The target was a SiaC family regulatory phosphoprotein domain-containing protein from Microscilla.

Target sequence: MDSLIIKSGKDTPFVCFDTNNNIFEISGESYSVLPNEFYEPVLQWLRNYLSTNRLPITLNIQFSYFNTSTYSPLCELLTTLERYQSNIGEEVTVNWFASQDDNEMINDAHFLKSSFCNLCFKVLPIQAAA

Starting nanobody, numbered sequentially along the chain: EVQLAESGGGLVEPGGSLRLSCAASGRTSGIAIMGWGRQAPGKQRELVATIFLFGVTNYVDSVKGRFTISRDNAKNTVYLQMNSLKPEDTAVYYCNAQQVTRRDGLEQSWGQGTQVTVSS

The two are predicted to dock like this:
Amino acid sequence: MDSLIIKSGKDTPFVCFDTNNNIFEISGESYSVLPNEFYEPVLQWLRNYLSTNRLPITLNIQFSYFNTSTYSPLCELLTTLERYQSNIGEEVTVNWFASQDDNEMINDAHFLKSSFCNLCFKVLPIQAAA
Amino acid sequence: EVQLAESGGGLVEPGGSLRLSCAASGRTSGIAIMGWGRQAPGKQRELVATIFLFGVTNYVDSVKGRFTISRDNAKNTVYLQMNSLKPEDTAVYYCNAQQVTRRDGLEQSWGQGTQVTVSS
């Protein structure tokens, strides 16, 4: 199955789900007023890929910003990955990178981590040029 | 452990260009971010450009539009193209890597530095 690559848009993030190494990335800003139009194809792709994949997956998340409407599709993506891990026994790792100076993002990441306790979910404060 | 080797520093006139390179070797798996910091005389070291593994870049305002960070993942090498150099860009430039550890953390590594001098 071909990798999913979506270039960042005005209010939508970059997406690269690389099927060659099972390293998946979502990065940039997510504040679309129509998040389902962006995220539903991503979720459909993911469900299709996971129906035939049986290997471990790493998801790297690096948002500089995301709005409240992004929570629902993000939670659905994380739920899909948690079910995959449970159903087939292969580990899913989520690495959430946040600027060490962005306390709101770090708090949001920890909230999501607490909601998905069966995933290997890491909140990773980083130093980025700003 | 990861080792970082910088090259490409030198003396250049204002308005000139330099290209810095940094090769990572040793235990390079898990490097999530590479970047460049600089330390001018009497100042604290600051990150000026960073690049995430799959291409997201960040810059401080003072170098935006003049500096471009890029990477070659096959060579574990990061580059800093510095154009329109100014005397205030004079500093020792250090390569930076931030590597995901097994214990839910990041390990930060710095190179030994390469001098960039912008002077008439």

All structures and binding effects described here were computed, and none should be taken as an experimental result.

The first variant changed the nanobody's leucine 106 to phenylalanine. Leu106, in CDR3, lay against the target's Leu124 and Ile126. Predicted affinity was essentially unchanged, and the starting design remained the current lead. The ring also reached target Phe97, while binder Asp104 traded its salt bridge from Lys113 to Lys122, to no net advantage.

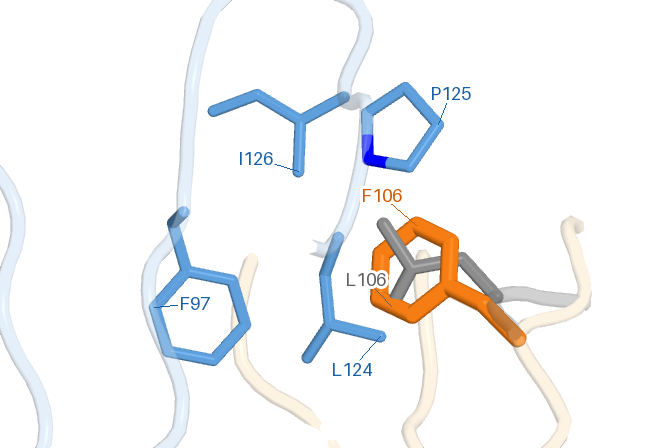
Leucine 106 to phenylalanine beside Phe97, Leu124 and Ile126, with the old side chain gray, the new one orange and target residues blue. Here and below, any dashes link polar atoms that lie close in one sampled model; the text counts only contacts that most of the models share.

Next came leucine 106 to isoleucine, at the same contact with Leu124 and Ile126. This variant ranked higher and became the current lead. Its partners were the same, so the contacts alone did not explain the gain; the β-branched side chain may simply have fitted this hydrophobic surface better.

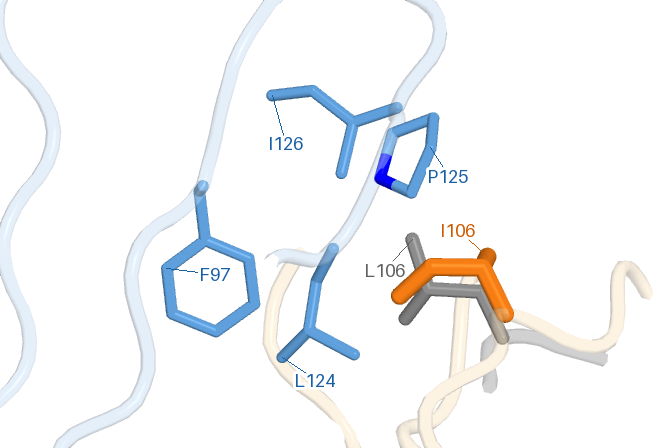
Leucine 106 to isoleucine, with target Phe97, Leu124 and Ile126.

Three substitutions were then combined: alanine 32 to serine in CDR1, phenylalanine 52 to glycine in CDR2, and aspartate 104 to glutamate in CDR3. On the target, Ala32 had touched Phe97, Phe52 had covered Glu25, Gln62 and Phe97, and Asp104 had met Lys122. Predicted affinity fell. Ser32 and Glu104 kept their partners, but Gly52 only grazed Gln62, and binder Phe54 lost Cys16 and Ile23. Removing the ring was a plausible cause, though it was not tested alone.

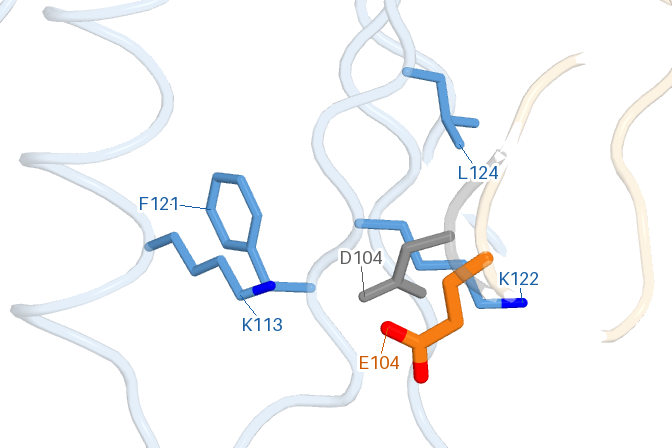
Aspartate 104 to glutamate, with target Lys113, Lys122 and Leu124.

Another variant carried phenylalanine 54 to aspartate and valine 56 to arginine in CDR2, plus glutamine 98 to serine in CDR3. Phe54 had rested on the target's Phe14, Cys16, Ile23 and Glu25, Val56 had brushed Ser27 and Gln62, and Gln98 had hydrogen-bonded to the Gln127 backbone. It scored far below the current lead, and no reliable binding mode emerged. A carboxylate beside Glu25 might have been repelled, and serine might have fallen short of Gln127, but neither effect was isolated.

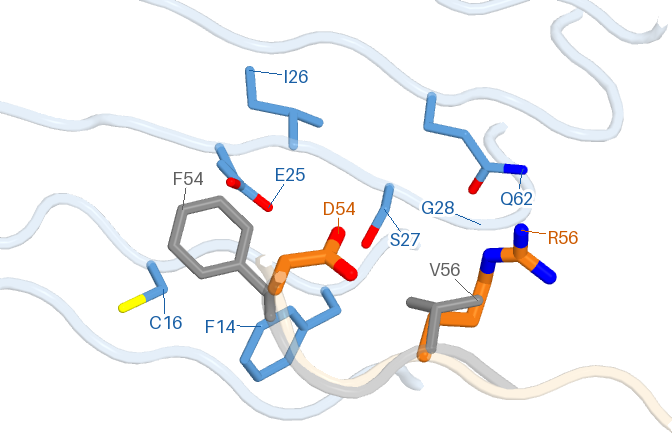
Valine 56 to arginine and phenylalanine 54 to aspartate, overlaid on the earlier design's pose near target Phe14, Cys16, Glu25, Ser27 and Gln62.

Valine 56 to glycine, on its own, removed the side chain that skimmed target Ser27 and Gln62. The variant ranked level with the current lead and was not kept. Gly56 made no persistent contact, suggesting that the valine had contributed little.

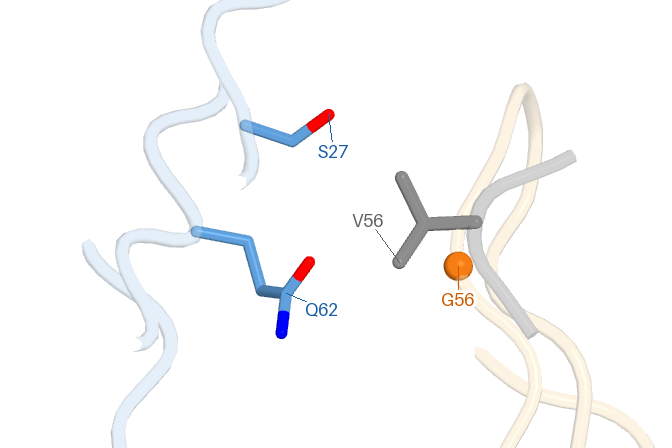
Valine 56 to glycine, with target Ser27 and Gln62.

Phenylalanine 54 to lysine was tried with two CDR3 substitutions, valine 100 to isoleucine and glycine 105 to phenylalanine. Phe54 had contacted target Phe14, Cys16, Ile23 and Glu25, Val100 had sat on Phe97 and Leu124, and Gly105 had just reached Leu124. Predicted affinity rose, and all three passed into the current lead. Lys54 kept the ring's partners and added a salt bridge to Asp18, while positions 100 and 105 gained none. Lysine's long aliphatic stem and charged tip suited a patch that was both hydrophobic and acidic, making it a likely, but unproven, source of the gain.

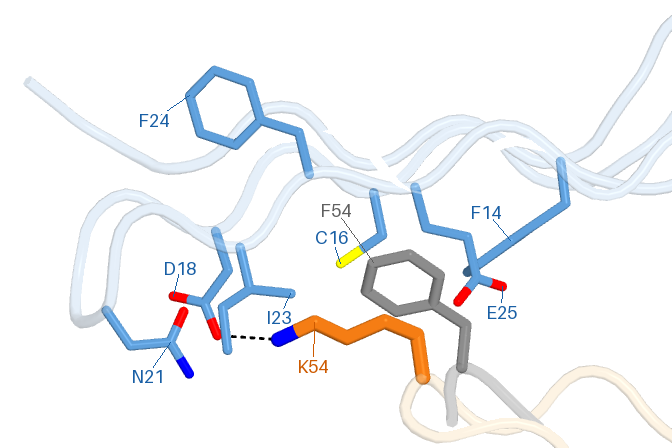
Phenylalanine 54 to lysine, with target Phe14, Cys16, Asp18, Ile23 and Glu25.

Isoleucine 106 to phenylalanine returned to the residue lying on target Leu124 and Ile126. The result was a far poorer predicted binder, with no dependable pose. The same ring had been neutral in place of leucine, so it was not inherently incompatible with the site. Perhaps the larger Ile100 and Phe105 now left the loop less room for it.

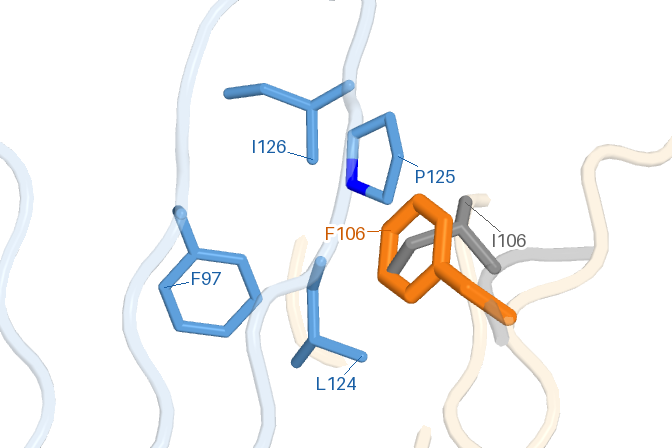
Isoleucine 106 to phenylalanine, with target Phe97, Leu124 and Ile126.

The next variant combined threonine 50 to asparagine in CDR2, lysine 54 to histidine and isoleucine 100 to methionine. Thr50 had touched target Ala128 and hydrogen-bonded to the Ala129 backbone, Lys54 had spanned the patch from Phe14 to Asp18, and Ile100 had contacted Phe97 and Leu124. Predicted affinity dropped sharply. Asn50 hardly reached the alanines, and His54 retained only Glu25, now through a hydrogen bond, although Met100 added Asn95. Losing the salt bridge and the surrounding packing probably contributed.

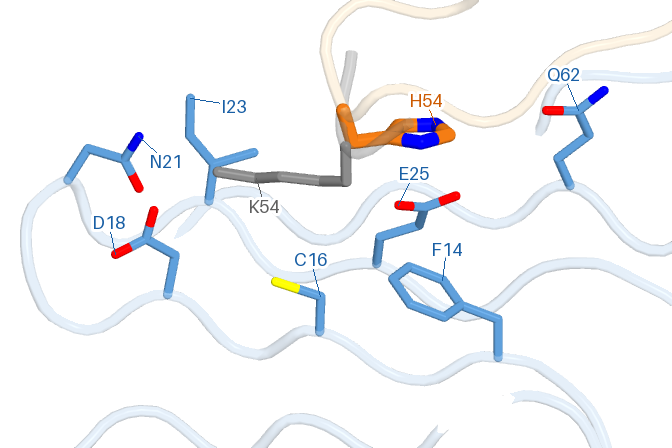
Lysine 54 to histidine, with target Phe14, Cys16, Asp18, Ile23 and Glu25.

Valine 56 to glycine was then paired with arginine 102 to glutamate in CDR3. By now Val56 leaned on target Phe14, whereas Arg102 had no lasting partner. This variant scored far above the current lead and replaced it. The Gly56 backbone hydrogen-bonded to Glu25, and binder Leu47, Phe52 and Lys54 gained packing on Ala128, Glu25 and Asp18, respectively. Thr50 lost its contacts, and Lys54 left Phe14. Glycine may have let CDR2 settle closer, but it had been neutral earlier, so the new background or Glu102, which stayed off the target, could also have mattered.

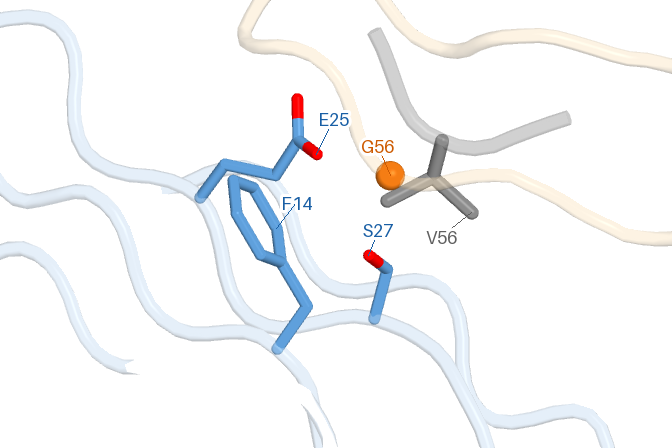
Valine 56 to glycine, with target Phe14, Glu25 and Ser27.

Isoleucine 33 to glutamine in CDR1 came with aspartate 104 to threonine and glutamine 108 to asparagine in CDR3. Ile33 had rested on target Ile126, Asp104 had formed a salt bridge with Lys122, and Gln108 had packed against and hydrogen-bonded to Gln127. The combination was expected to reduce affinity. Gln33 exchanged its hydrophobic contact for a hydrogen bond to the Gln127 backbone, Thr104 lost the salt bridge, and Asn108 kept only its hydrogen bond. Binder Leu53 also shifted from Ile23 to Asn60. The new polar contact apparently did not repay these losses.

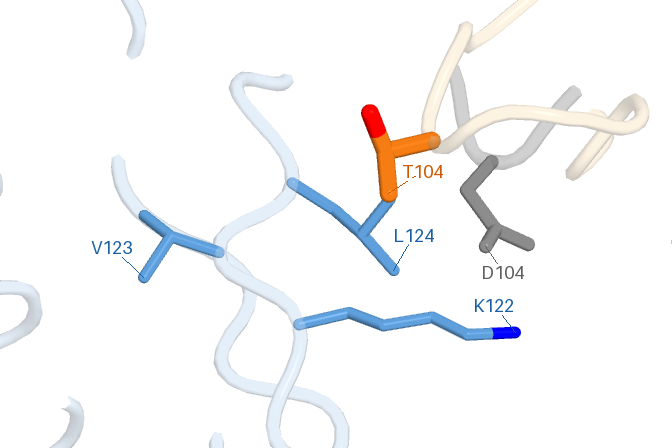
Aspartate 104 to threonine, with target Lys122 and Leu124.

Glutamine 98 to glutamate was tested with isoleucine 106 to threonine. Gln98 had engaged target Gln127 and its backbone, while Ile106 now touched Phe97, Leu124 and Ile126. The variant ranked much lower. Glu98 moved onto Ile126, and Thr106 gave up Leu124 while hydrogen-bonding to the Pro125 backbone. Framework Leu47 lost Gln127, and Val60 lost Ala129 and Ala130. Glutamate lacks glutamine's amide donor and threonine is less hydrophobic than isoleucine, so either could have loosened the hold on the target's C-terminal stretch.

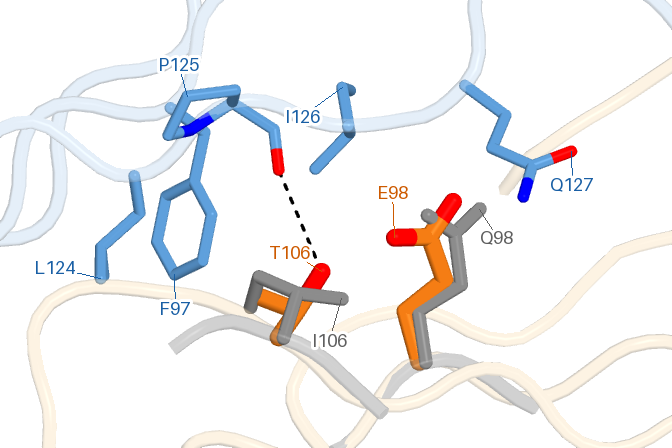
Isoleucine 106 to threonine and glutamine 98 to glutamate, with target Phe97, Leu124, Pro125, Ile126 and Gln127.

Tyrosine 59 to aspartate altered a CDR2 residue in glancing contact with target Ala129. Predicted affinity held steady, and the current lead stayed. Asp59 made the same marginal contact, consistent with a position at the edge of the interface.

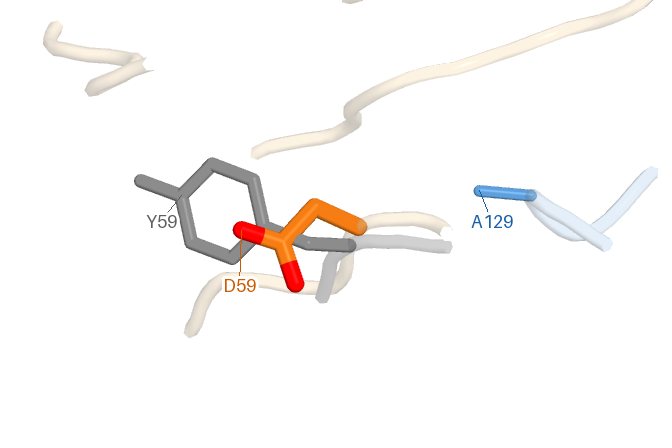
Tyrosine 59 to aspartate, with target Ala129.

Aspartate 104 to tryptophan replaced the binder's salt-bridge partner for Lys122. This gave a poorer predicted binder. The indole still lay against the lysine but could not pair with its charge, suggesting that the ionic contact was worth more than added bulk.

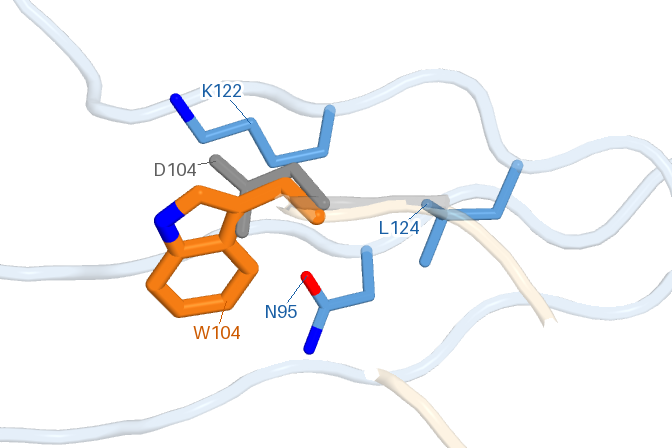
Aspartate 104 to tryptophan, with target Asn95, Lys122 and Leu124.

A further variant carried phenylalanine 52 to tyrosine, isoleucine 100 to threonine and phenylalanine 105 to leucine. Phe52 had contacted target Glu25, Gln62 and Phe97, Ile100 had covered Phe97 and Leu124, and Phe105 had grazed Leu124. It scored below the current lead. Tyr52 touched Ser27 and Gln62 instead, Thr100 kept only Phe97, and Leu105 had no consistent partner. Thinner coverage of Phe97 and Leu124 was a reasonable explanation.

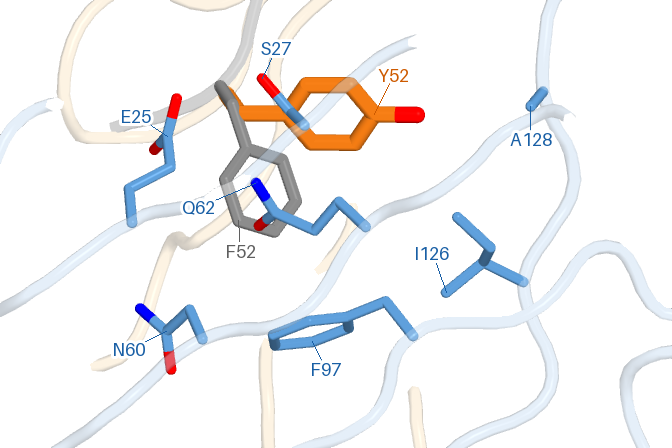
Phenylalanine 52 to tyrosine, with target Glu25, Ser27, Gln62 and Phe97.

Glycine 56 to alanine added a methyl group where the binder's backbone hydrogen-bonded to Glu25. Predicted affinity fell. That bond disappeared, as did the packing of Phe52 on Glu25 and of Gln108 on Gln127, although binder Thr50 and Asn58 picked up Ala128 and Ala129. In this background, even a small side chain seemed to hinder the close approach of CDR2.

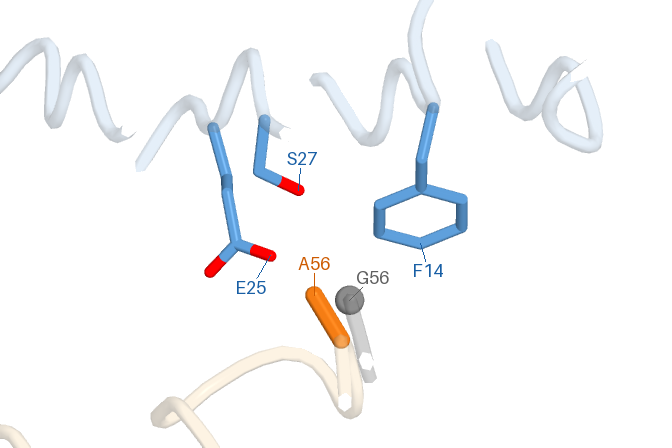
Glycine 56 to alanine, with target Phe14, Glu25 and Ser27.

Phenylalanine 52 to tyrosine was also combined with asparagine 58 to phenylalanine in CDR2. Phe52 had bridged target Glu25, Gln62 and Phe97, and Asn58 had lightly touched Ala129. The pair ranked far lower. Tyr52 retained only Gln62, while Phe58 met Ser64. Both tyrosine variants had lost the ring's contacts with Glu25 and Phe97, hinting that the hydroxyl displaced it, though tyrosine was never tested alone.

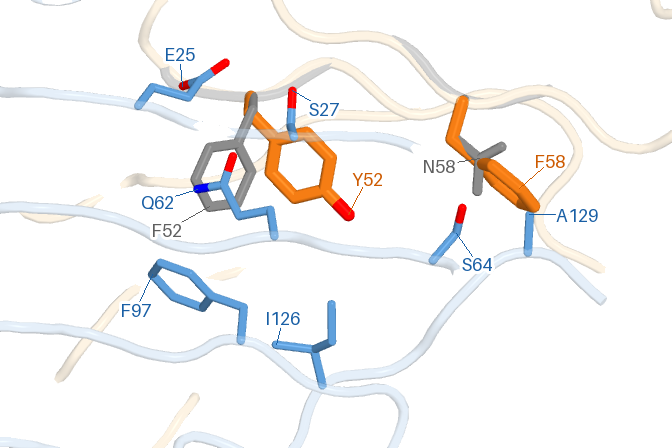
Phenylalanine 52 to tyrosine and asparagine 58 to phenylalanine, with target Glu25, Gln62, Ser64, Phe97 and Ala129.

The best design overall carried Lys54, Gly56, Ile100, Glu102, Phe105 and Ile106. It ranked far above the starting nanobody, with a confidently predicted interface.

Final sequence: EVQLAESGGGLVEPGGSLRLSCAASGRTSGIAIMGWGRQAPGKQRELVATIFLKGGTNYVDSVKGRFTISRDNAKNTVYLQMNSLKPEDTAVYYCNAQQITERDFIEQSWGQGTQVTVSS

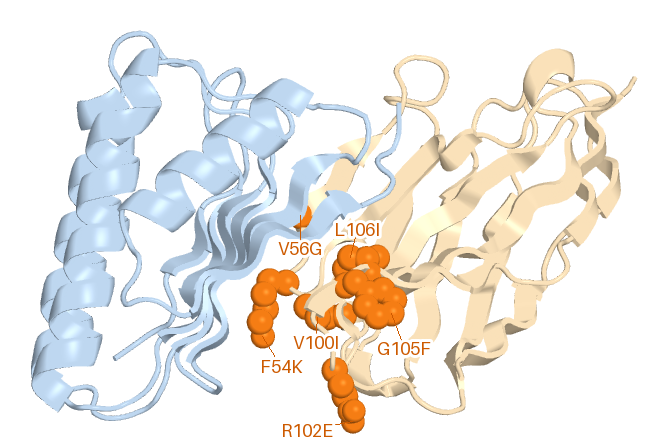
The final complex, with the target pale blue, the binder pale orange and side chains differing from the start shown as orange spheres.

The predictions favored hydrophobic coverage of the target's Phe97, Leu124 and Ile126, supplied by binder Ala32, Ile33, Phe52, Ile100 and Ile106, with isoleucine preferred at 106. They also favored complementary charges on either side: Lys54 reaching across Cys16 and Ile23 to Asp18, and Asp104 facing Lys122. Glycine suited position 56 in the final setting, where its backbone met Glu25. Gln98 and Gln108 held the target's Gln127, while framework Leu47 and Val60 supported the alanines beyond it.

The clearest things to avoid, each tested singly in the later designs, were phenylalanine at 106, alanine at 56 and tryptophan at 104. Combined substitutions argued less directly against replacing Phe52 or Gln98, putting aspartate or histidine at 54, and introducing polar side chains at 33, 100 or 106.